Student: How does an antibody grip a surface where charged glutamates, which like to stay in water, lie beside greasy side chains? That is the problem posed by this site on a bacterial response regulatory domain-containing protein.

Target: MTAKSILLIDDEPNIAEVIAVCLESFKGWKVQVANSGKAGLSIVETLKPDAILLDVMMPTMDGITVYQNLQKNPATQNIPVIFLTAKVQASDREKFAQLGVVGTIAKPFEPLKISDQIAQMLNW

Starting antibody Fv: VH: QVQLVQSGAEVKKPGSSVKVSCKASGGSFNRYLIHWVRQAPGQGLEYLGYILPGSGRTNYNEKFKGRVTITADKSTSTAYMELSSLRSEDTAVYYCARGEDEELLFSFAYWGQGTMVTVSS VL: DVVMTQSPLSLPVTLGQPASISCRSSQSAVNSYGITEFYWFQQRPGQSPRRLIYKGSPRASGVPDRFSGSGSGTDFTLKISRVEAEDVGVYYCMQSRYLPPTFGQGTKLEIK

Folding the sequences together gives this model.
């Protein structure tokens, strides 16, 4: 079986590495980190990930703006997106679902559980 | 108990390469980062990079501009650090180190004994 | 890279007296989850470094309670309540919030 590929877009490098290590350690997925929305958009077409984990609250270009750019590009519009967000109210989750994201994961997350959460959301 | 045992001292000429090994025992090898840190004689500590052996994921200090390569052999529970284009300022003791759980990635709970690499003409 | 500045760089102490080492980080070592990514290490002469303090204040396993870590944000302190002969060595602070992890210059503790 080919390992799943994930693009993680998060502006906190150490937090991004924690997530990447957890996913690779527990699931054997391959994770590419981009530490800005612009960096993520610049590599996504070449990387062709199986899913995108996308931090909502980022400086300069937030996760919603990144998502909108992904949706405008036919090469990337069908890649499933999961938001990482401190905005966990029911109204926030409903708003994100209406945008078309696959799901949301609360920050702070549980490192030992995040890989199973992602797999469940993506039916992997 | 976790142990990290490193290869022996090396004397190298400028422009050559060195490859230092770090054999881990007493715990899971695949799930923990193996870090590399060096210390020039009489100087402080300098971070080189890490590998996650299970996936092969690496992260390097940009200061070394592609001169450092870190690898792992899961079958022997051994990590390797190779430094190329050696210069006299690369003379140092090279350490491998490991954390004790996934949430403390940079805790450096376990250290190898160090490997002296001397670069001289 | 985050600059870690230790003070003092040389610390002669009379046996049994307290010792205090300061470390200042050029950026906060506290991440967006409120977790402190800051550590203290001890290196005795001729030995590998040894972890003393993790996450800013908890002592690592096997570290005597005469060692204590404190501080927040950018300013951290390591204290030894009563210096013993085996405490001779160099002490390093480290931050790991920003990659690469960076160390202070070291504080050499010696018995007068």
């Amino acid at each position: 079986m080919t390992a799943k590929s994930i693009l993680l877009i998060d502006d906190e490098p150490n937090i991004a590495e924690v997530i990447a290590v957890c996913l690779e350690s527990f699931k054997g997925w391959k994770v590419q980190v981009a530490n800005s929305g612009k960096a993520g958009l610049s590599i996504v077409e070449t990387l062709k990930p199986d899913a995108i984990l996308l931090d909502v609250m980022m400086p300069t270009m937030d996760g919603i703006t990144v998502y909108q750019n992904l949706q405008k590009n036919p090469a990337t519009q069908n890649i499933p997106v999961i938001f990482l967000t401190a905005k966990v109210q029911a109204s926030d989750r409903e708003k994100f679902a209406q945008l078309g994201v696959v799901g949301t994961i609360a920050k702070p997350f549980e490192p030992l559980k995040i890989s199973d959460q992602i797999a469940q959301m993506l039916n992997w | 108990q976790v142990q990290l045992v490193q290869s022996g001292a090396e004397v190298k000429k400028p422009g050559s390469s060195v490859k230092v090994s770090c054999k881990a025992s007493g715990g899971s090898f695949n799930r923990y980062l193996i870090h590399w840190v060096r210390q020039a004689p009489g100087q402080g500590l300098e971070y080189l990079g890490y590998i996650l052996p299970g996936s092969g994921r690496t992260n390097y200090n940009e200061k070394f501009k592609g001169r450092v390569t870190i690898t792992a052999d899961k079958s022997t529970s051994t990590a390797y650090m190779e430094l190329s284009s050696l210069r006299s300022e690369d003379t140092a003791v090279y350490y491998c180190a490991r954390g004790e759980d996934e949430e403390l990635l940079f805790s450096f709970a376990y250290w190898g004994q160090g490997t002296m690499v001397t670069v001289s003409s | 890279d985050v600059v870690m500045t230790q003070s003092p760089l040389s610390l002669p102490v009379t046996l049994g007296q307290p010792a205090s080492i300061s470390c200042r980080s050029s950026q906060s070592a506290v991440n967006s989850y409120g977790i402190t990514e800051f550590y203290w290490f001890q290196q005795r002469p001729g030995q590998s470094p040894r972890r003393l303090i993790y996450k800013g204040s908890p002592r690592a396993s096997g570290v005597p309670d005469r060692f204590s870590g404190s501080g927040s944000g950018t300013d951290f302190t390591l204290k030894i309540s009563r210096v013993e002969a085996e405490d001779v060595g160099v002490y390093y602070c480290m931050q790991s919030r920003y990659l690469p992890p960076t160390f202070g210059q070291g504080t050499k503790l010696e018995i007068k």

Tutor: In general, a binder has to cover the greasy parts while offering a partner to any charge it buries. Nothing here comes from an experiment: the structures and all effects on binding are a model's predictions. Residues are numbered sequentially along each chain, not by an antibody scheme.

Student: The first step combines heavy-chain S55L and light-chain I35V. What happens?

Tutor: The model finds this variant more likely to bind, so it becomes the best design so far. The start has no reliable placement on the target. Now heavy-chain L55, in CDR-H2, rests against target E24, while light-chain V35, in CDR-L1, makes no lasting contact. Since the changes come together, neither can take the credit.

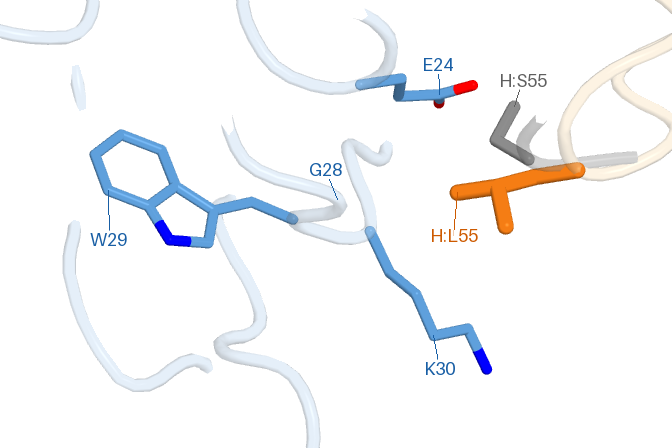
Heavy-chain S55L, with the old side chain in gray, the new one in orange, and target E24, G28, W29 and K30 in blue. Throughout, dashed lines are the polar contacts of just the one model drawn; the text counts only contacts that most of the models share.

Student: What about adding heavy-chain L105T?

Tutor: Predicted binding becomes less likely, and the change is dropped. In CDR-H3, the leucine lies against target V18 and V21, a hydrophobic patch on a helix. Threonine is shorter and more polar, so it may cover that patch less well, though the variant's pose is too uncertain to tell.

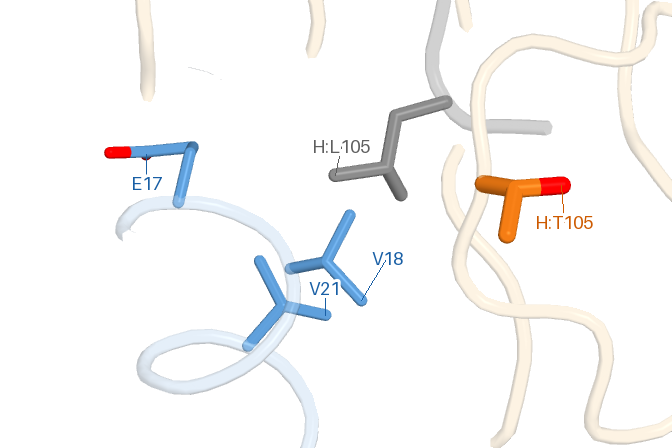
Heavy-chain L105T beside target E17, V18 and V21.

Student: And heavy-chain R57L with light-chain R97N?

Tutor: That pair is far less likely to bind, by the model, so both arginines stay. Heavy-chain R57, in CDR-H2, forms salt bridges with target E17 and E24 and a hydrogen bond to the backbone of target V31. Light-chain R97, in CDR-L3, pairs with target E12. Neutral replacements cannot balance those acids, which is plausibly why no dependable pose remains.

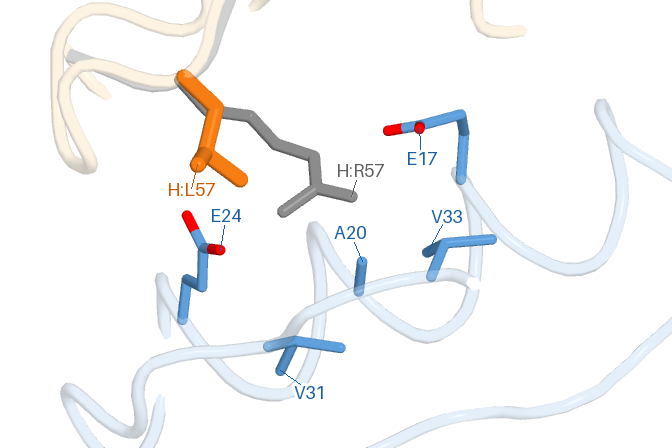
Heavy-chain R57L, laid onto the earlier design's pose, near target E17, E24 and V31.

Student: How does heavy-chain L55S fare with light-chain F38L?

Tutor: Binding is more likely in the model, and both changes carry forward. Like the leucine, the restored heavy-chain serine touches target E24, but it also hydrogen-bonds to it and makes a backbone hydrogen bond with target K30. Light-chain position 38, in CDR-L1, has no stable contact before or after, while light-chain Y98 gains one with target P13. A hydroxyl seems well suited to a neighbouring acid, but swaps in both directions at heavy-chain 55 accompany gains, so the light-chain changes may matter as much or more.

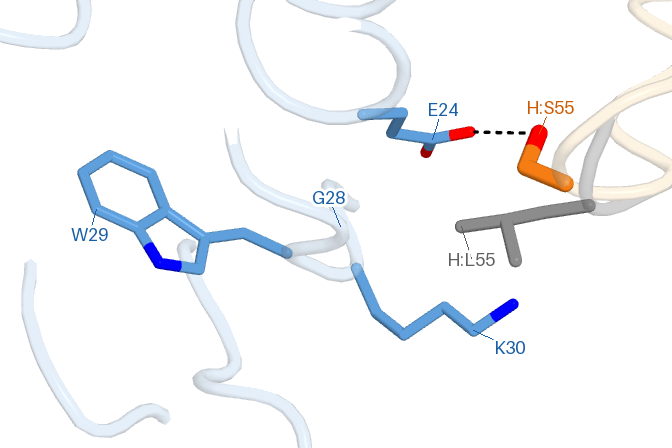
Heavy-chain L55S beside target E24 and K30.

Student: Next comes heavy-chain R57N with light-chain Y98D.

Tutor: The model rates this far less likely to bind, and neither change is kept. The variant cannot be placed with confidence. Asparagine lacks the charge and reach with which heavy-chain R57 spans target E17 and E24. In CDR-L3, aspartate replaces the ring lying on target P13 and brings negative charge toward an acidic surface. Either could be responsible.

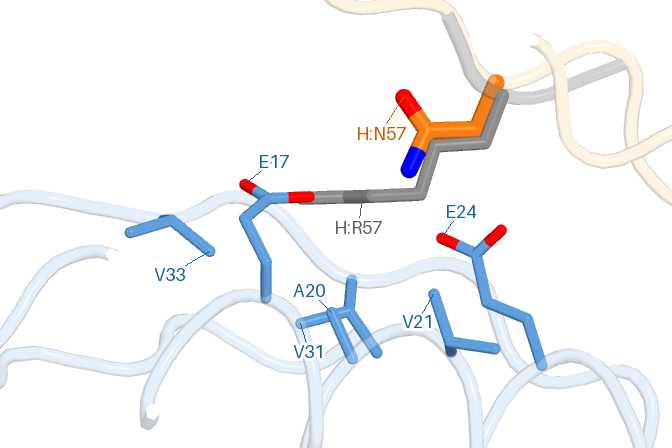
Heavy-chain R57N, laid onto the earlier design's pose, near target E17, E24 and V31.

Student: What do heavy-chain Y50N and light-chain R97H do?

Tutor: They make predicted binding far less likely, so the best design so far stands. In that design, heavy-chain Y50 of CDR-H2 hydrogen-bonds to target E17, and light-chain R97 bridges to target E12. The variant has no settled pose. Asparagine is probably too short to replace the tyrosine, and histidine is both shorter than arginine and mostly uncharged at neutral pH.

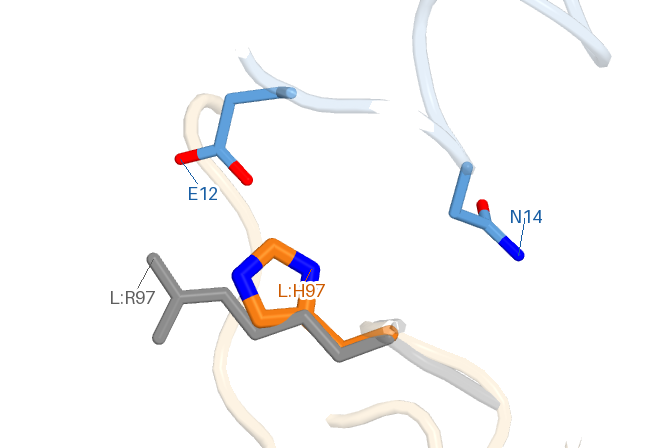
Light-chain R97H, laid onto the earlier design's pose, near target E12 and N14.

Student: Suppose the step is heavy-chain R57E plus heavy-chain L105M.

Tutor: By the model, the design is again far less likely to bind, and it is set aside. No trustworthy pose emerges. A glutamate where the arginine meets target E17 and E24 would be expected to turn attraction into repulsion. Methionine keeps the greasy character of the leucine on target V18 and V21, but this pairing cannot show whether it is tolerated.

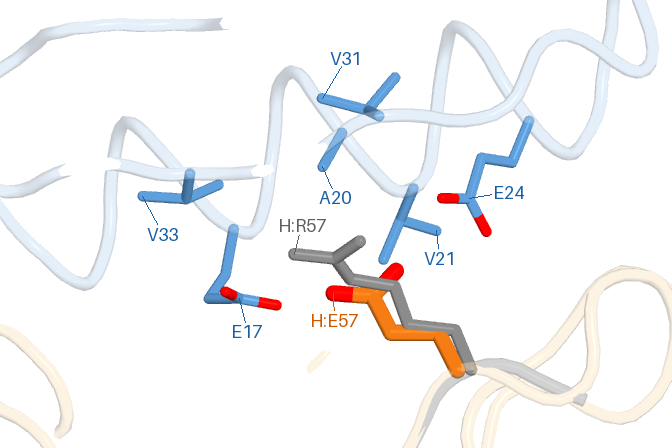
Heavy-chain R57E, laid onto the earlier design's pose, near target E17, V21 and E24.

Student: And light-chain P58N alone?

Tutor: It makes the design more likely to bind, according to the model, and it is kept. Neither residue at this CDR-L2 position holds a contact with the target, so contacts do not explain the gain. Removing proline's backbone constraint might help the loop settle, but that is a guess.

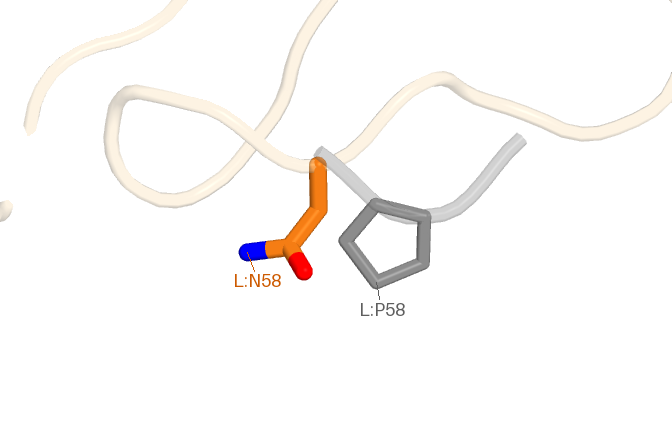
Light-chain P58N, with no target residue close enough to be drawn.

Student: What follows from heavy-chain S55K with light-chain E37T?

Tutor: The predicted chance of binding falls steeply, and both are discarded. Heavy-chain S55 hydrogen-bonds to target E24, whereas light-chain E37, in CDR-L1, only grazes target N14. With no reliable pose afterward, the cause is open: lysine may be too long, or the glutamate may support its own loop. Making the binder more positive is evidently not enough.

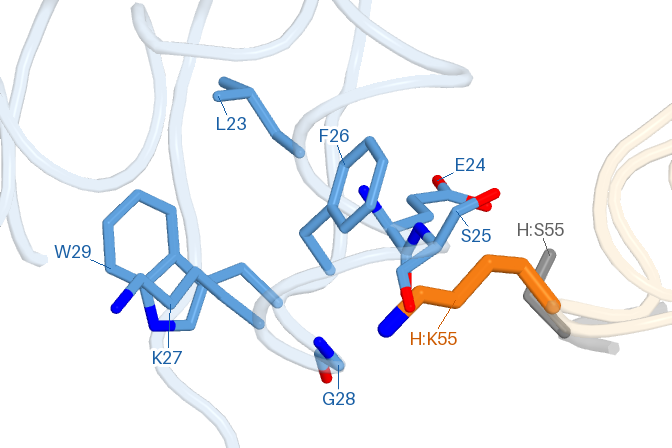
Heavy-chain S55K, laid onto the earlier design's pose, near target residues L23 through W29.

Student: How about heavy-chain F106S with light-chain Y33R?

Tutor: This variant is less likely to bind in the model and is not kept. Heavy-chain F106, in CDR-H3, lies against target N14 and E17, and serine holds neither. Light-chain Y33, in CDR-L1, touches target I15 and K107 and hydrogen-bonds to the lysine. Arginine instead reaches target P108, P111 and the backbone of F109. The heavy chain gains contacts around target E24 and S25 as the light chain loses some with E12, P13 and N14, suggesting that the binder shifts without these rings.

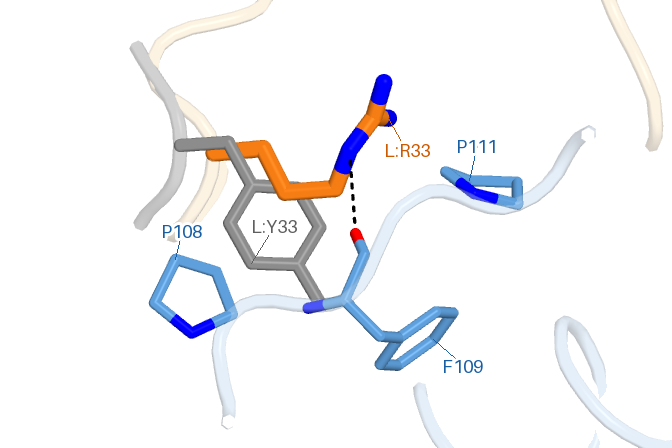
Light-chain Y33R, with the old binder laid onto the new pose, near target P108, F109 and P111.

Student: What if heavy-chain L105T comes with light-chain S32N?

Tutor: Together they are more likely to bind, by the model, and give the new best design so far. In CDR-L1, asparagine keeps the serine's backbone and side-chain hydrogen bonds to target E12 and also nestles against it. Heavy-chain T105 retains target V18 but gives up V21, which heavy-chain Y50 now touches. Heavy-chain L52 gains target E24 and S25, while CDR-H3 loses contacts with target N14, P111 and L112. The threonine alone is unfavorable in the earlier design, so the asparagine may be compensating, or the changes kept in between may have made it acceptable.

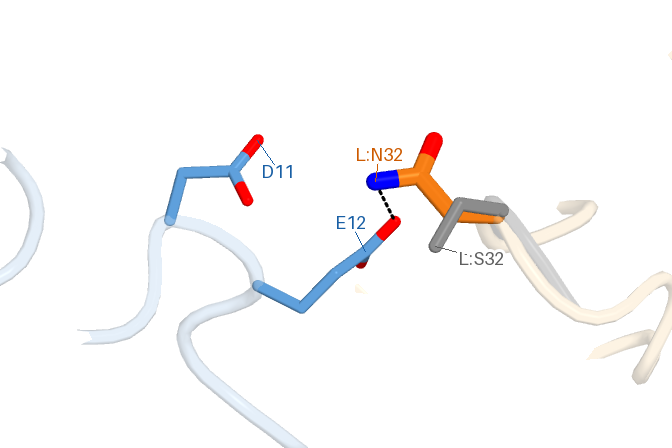
Light-chain S32N beside target D11 and E12.

Student: What does light-chain N31D do?

Tutor: It leaves predicted binding about as likely as before, so asparagine stays. Both residues at this CDR-L1 position touch target I15. Aspartate also puts a negative charge near target E12, and heavy-chain T105 loses target V18. Those look like costs, and the contacts do not explain why they matter so little.

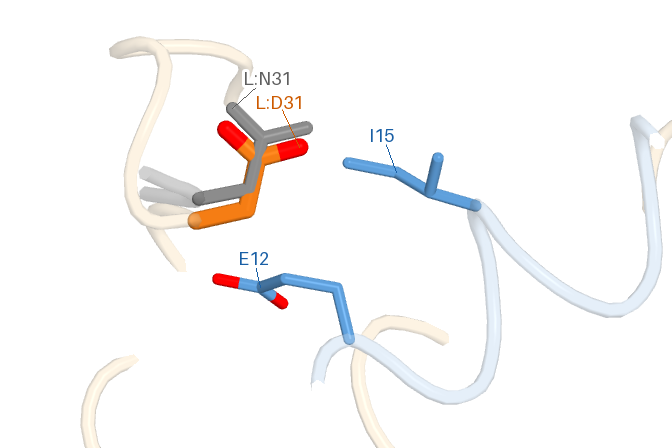
Light-chain N31D beside target E12 and I15.

Student: And heavy-chain N30S with heavy-chain F106Q?

Tutor: The model judges binding less likely, and neither carries forward. Heavy-chain N30, in CDR-H1, merely brushes target S25, and serine makes no regular contact. Glutamine loses the phenylalanine's contact with target E17. Heavy-chain Y50 also stops pressing on target E17 and V21, and heavy-chain N59 loses its hydrogen bond to E17. The ring may help organize this cluster, although it is never changed alone.

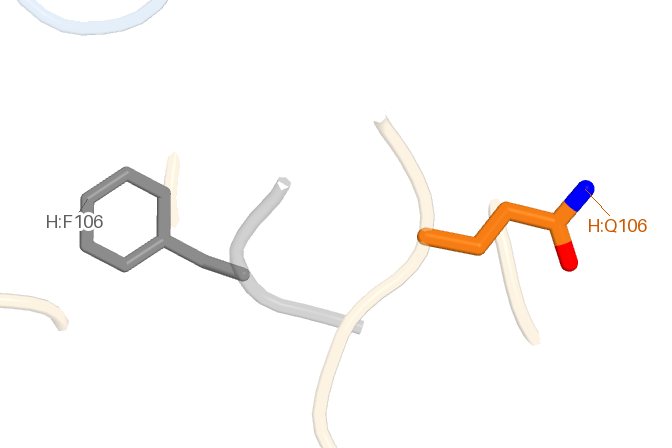
Heavy-chain F106Q, with the old binder laid onto the new pose and no target residue close enough to be drawn.

Student: What about light-chain N31S with light-chain S96L?

Tutor: That combination is less likely to bind, the model predicts, so it is left out. Light-chain S31 lacks the asparagine's contact with target I15 and only skims E12. In CDR-L3, leucine keeps the serine's backbone hydrogen bond to target N14 and adds packing there, while light-chain Y33 gains target M57 and T85. Yet heavy-chain Y50, L52 and S55 lose contacts with target V21, E24 and K30, respectively. Gains on one side may come at the expense of the other.

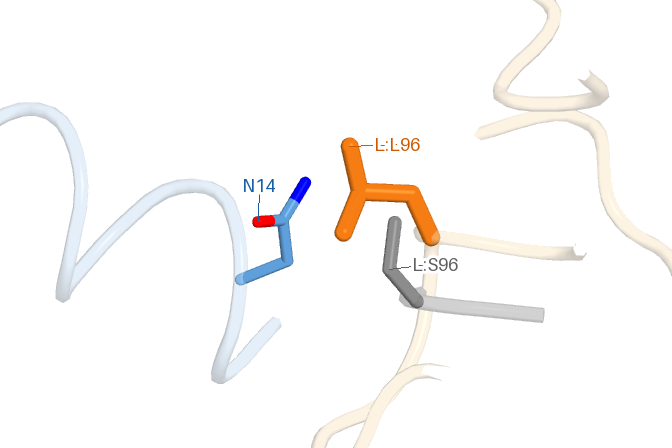
Light-chain S96L beside target N14.

Student: Which design is best overall?

Tutor: The one from the step pairing heavy-chain L105T with light-chain S32N. It also carries light-chain I35V, F38L and P58N, with heavy-chain position 55 back at serine. By the model, it is far more likely to bind than the start, and its interface is confidently predicted.

Its sequence: VH: QVQLVQSGAEVKKPGSSVKVSCKASGGSFNRYLIHWVRQAPGQGLEYLGYILPGSGRTNYNEKFKGRVTITADKSTSTAYMELSSLRSEDTAVYYCARGEDEELTFSFAYWGQGTMVTVSS VL: DVVMTQSPLSLPVTLGQPASISCRSSQSAVNNYGVTELYWFQQRPGQSPRRLIYKGSNRASGVPDRFSGSGSGTDFTLKISRVEAEDVGVYYCMQSRYLPPTFGQGTKLEIK

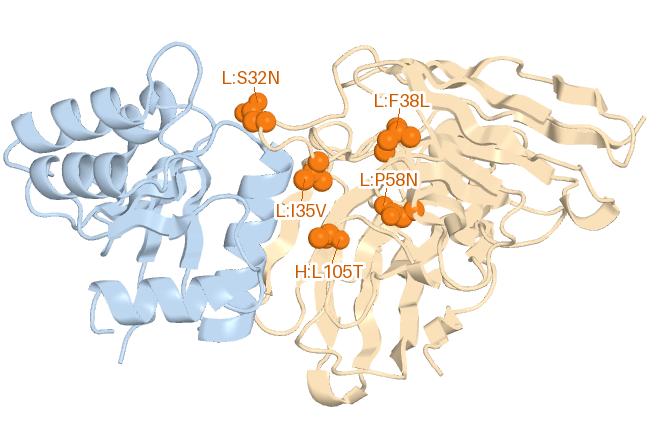
The whole final complex, with the target in pale blue, the binder in pale orange and side chains that differ from the start as orange spheres.

Student: So what does this target want from a binder?

Tutor: The predictions favor well-placed partners for its glutamates. Target E17 and E24 take an arginine at heavy-chain 57, supported by hydrogen bonds from heavy-chain Y50, S55 and N59. Target E12 takes an arginine at light-chain 97 and a small polar residue at light-chain 32. The greasy stretch of target V18, V21, C22 and F26 is covered largely by heavy-chain L33, L52, L104 and T105, and rings are favored at heavy-chain 106 and light-chain 33 and 98.

They argue against replacing either arginine, trading those rings for polar side chains, or putting lysine at heavy-chain 55 or leucine at light-chain 96. Those warnings come from paired changes, so each is firmer for the pair than for any single residue.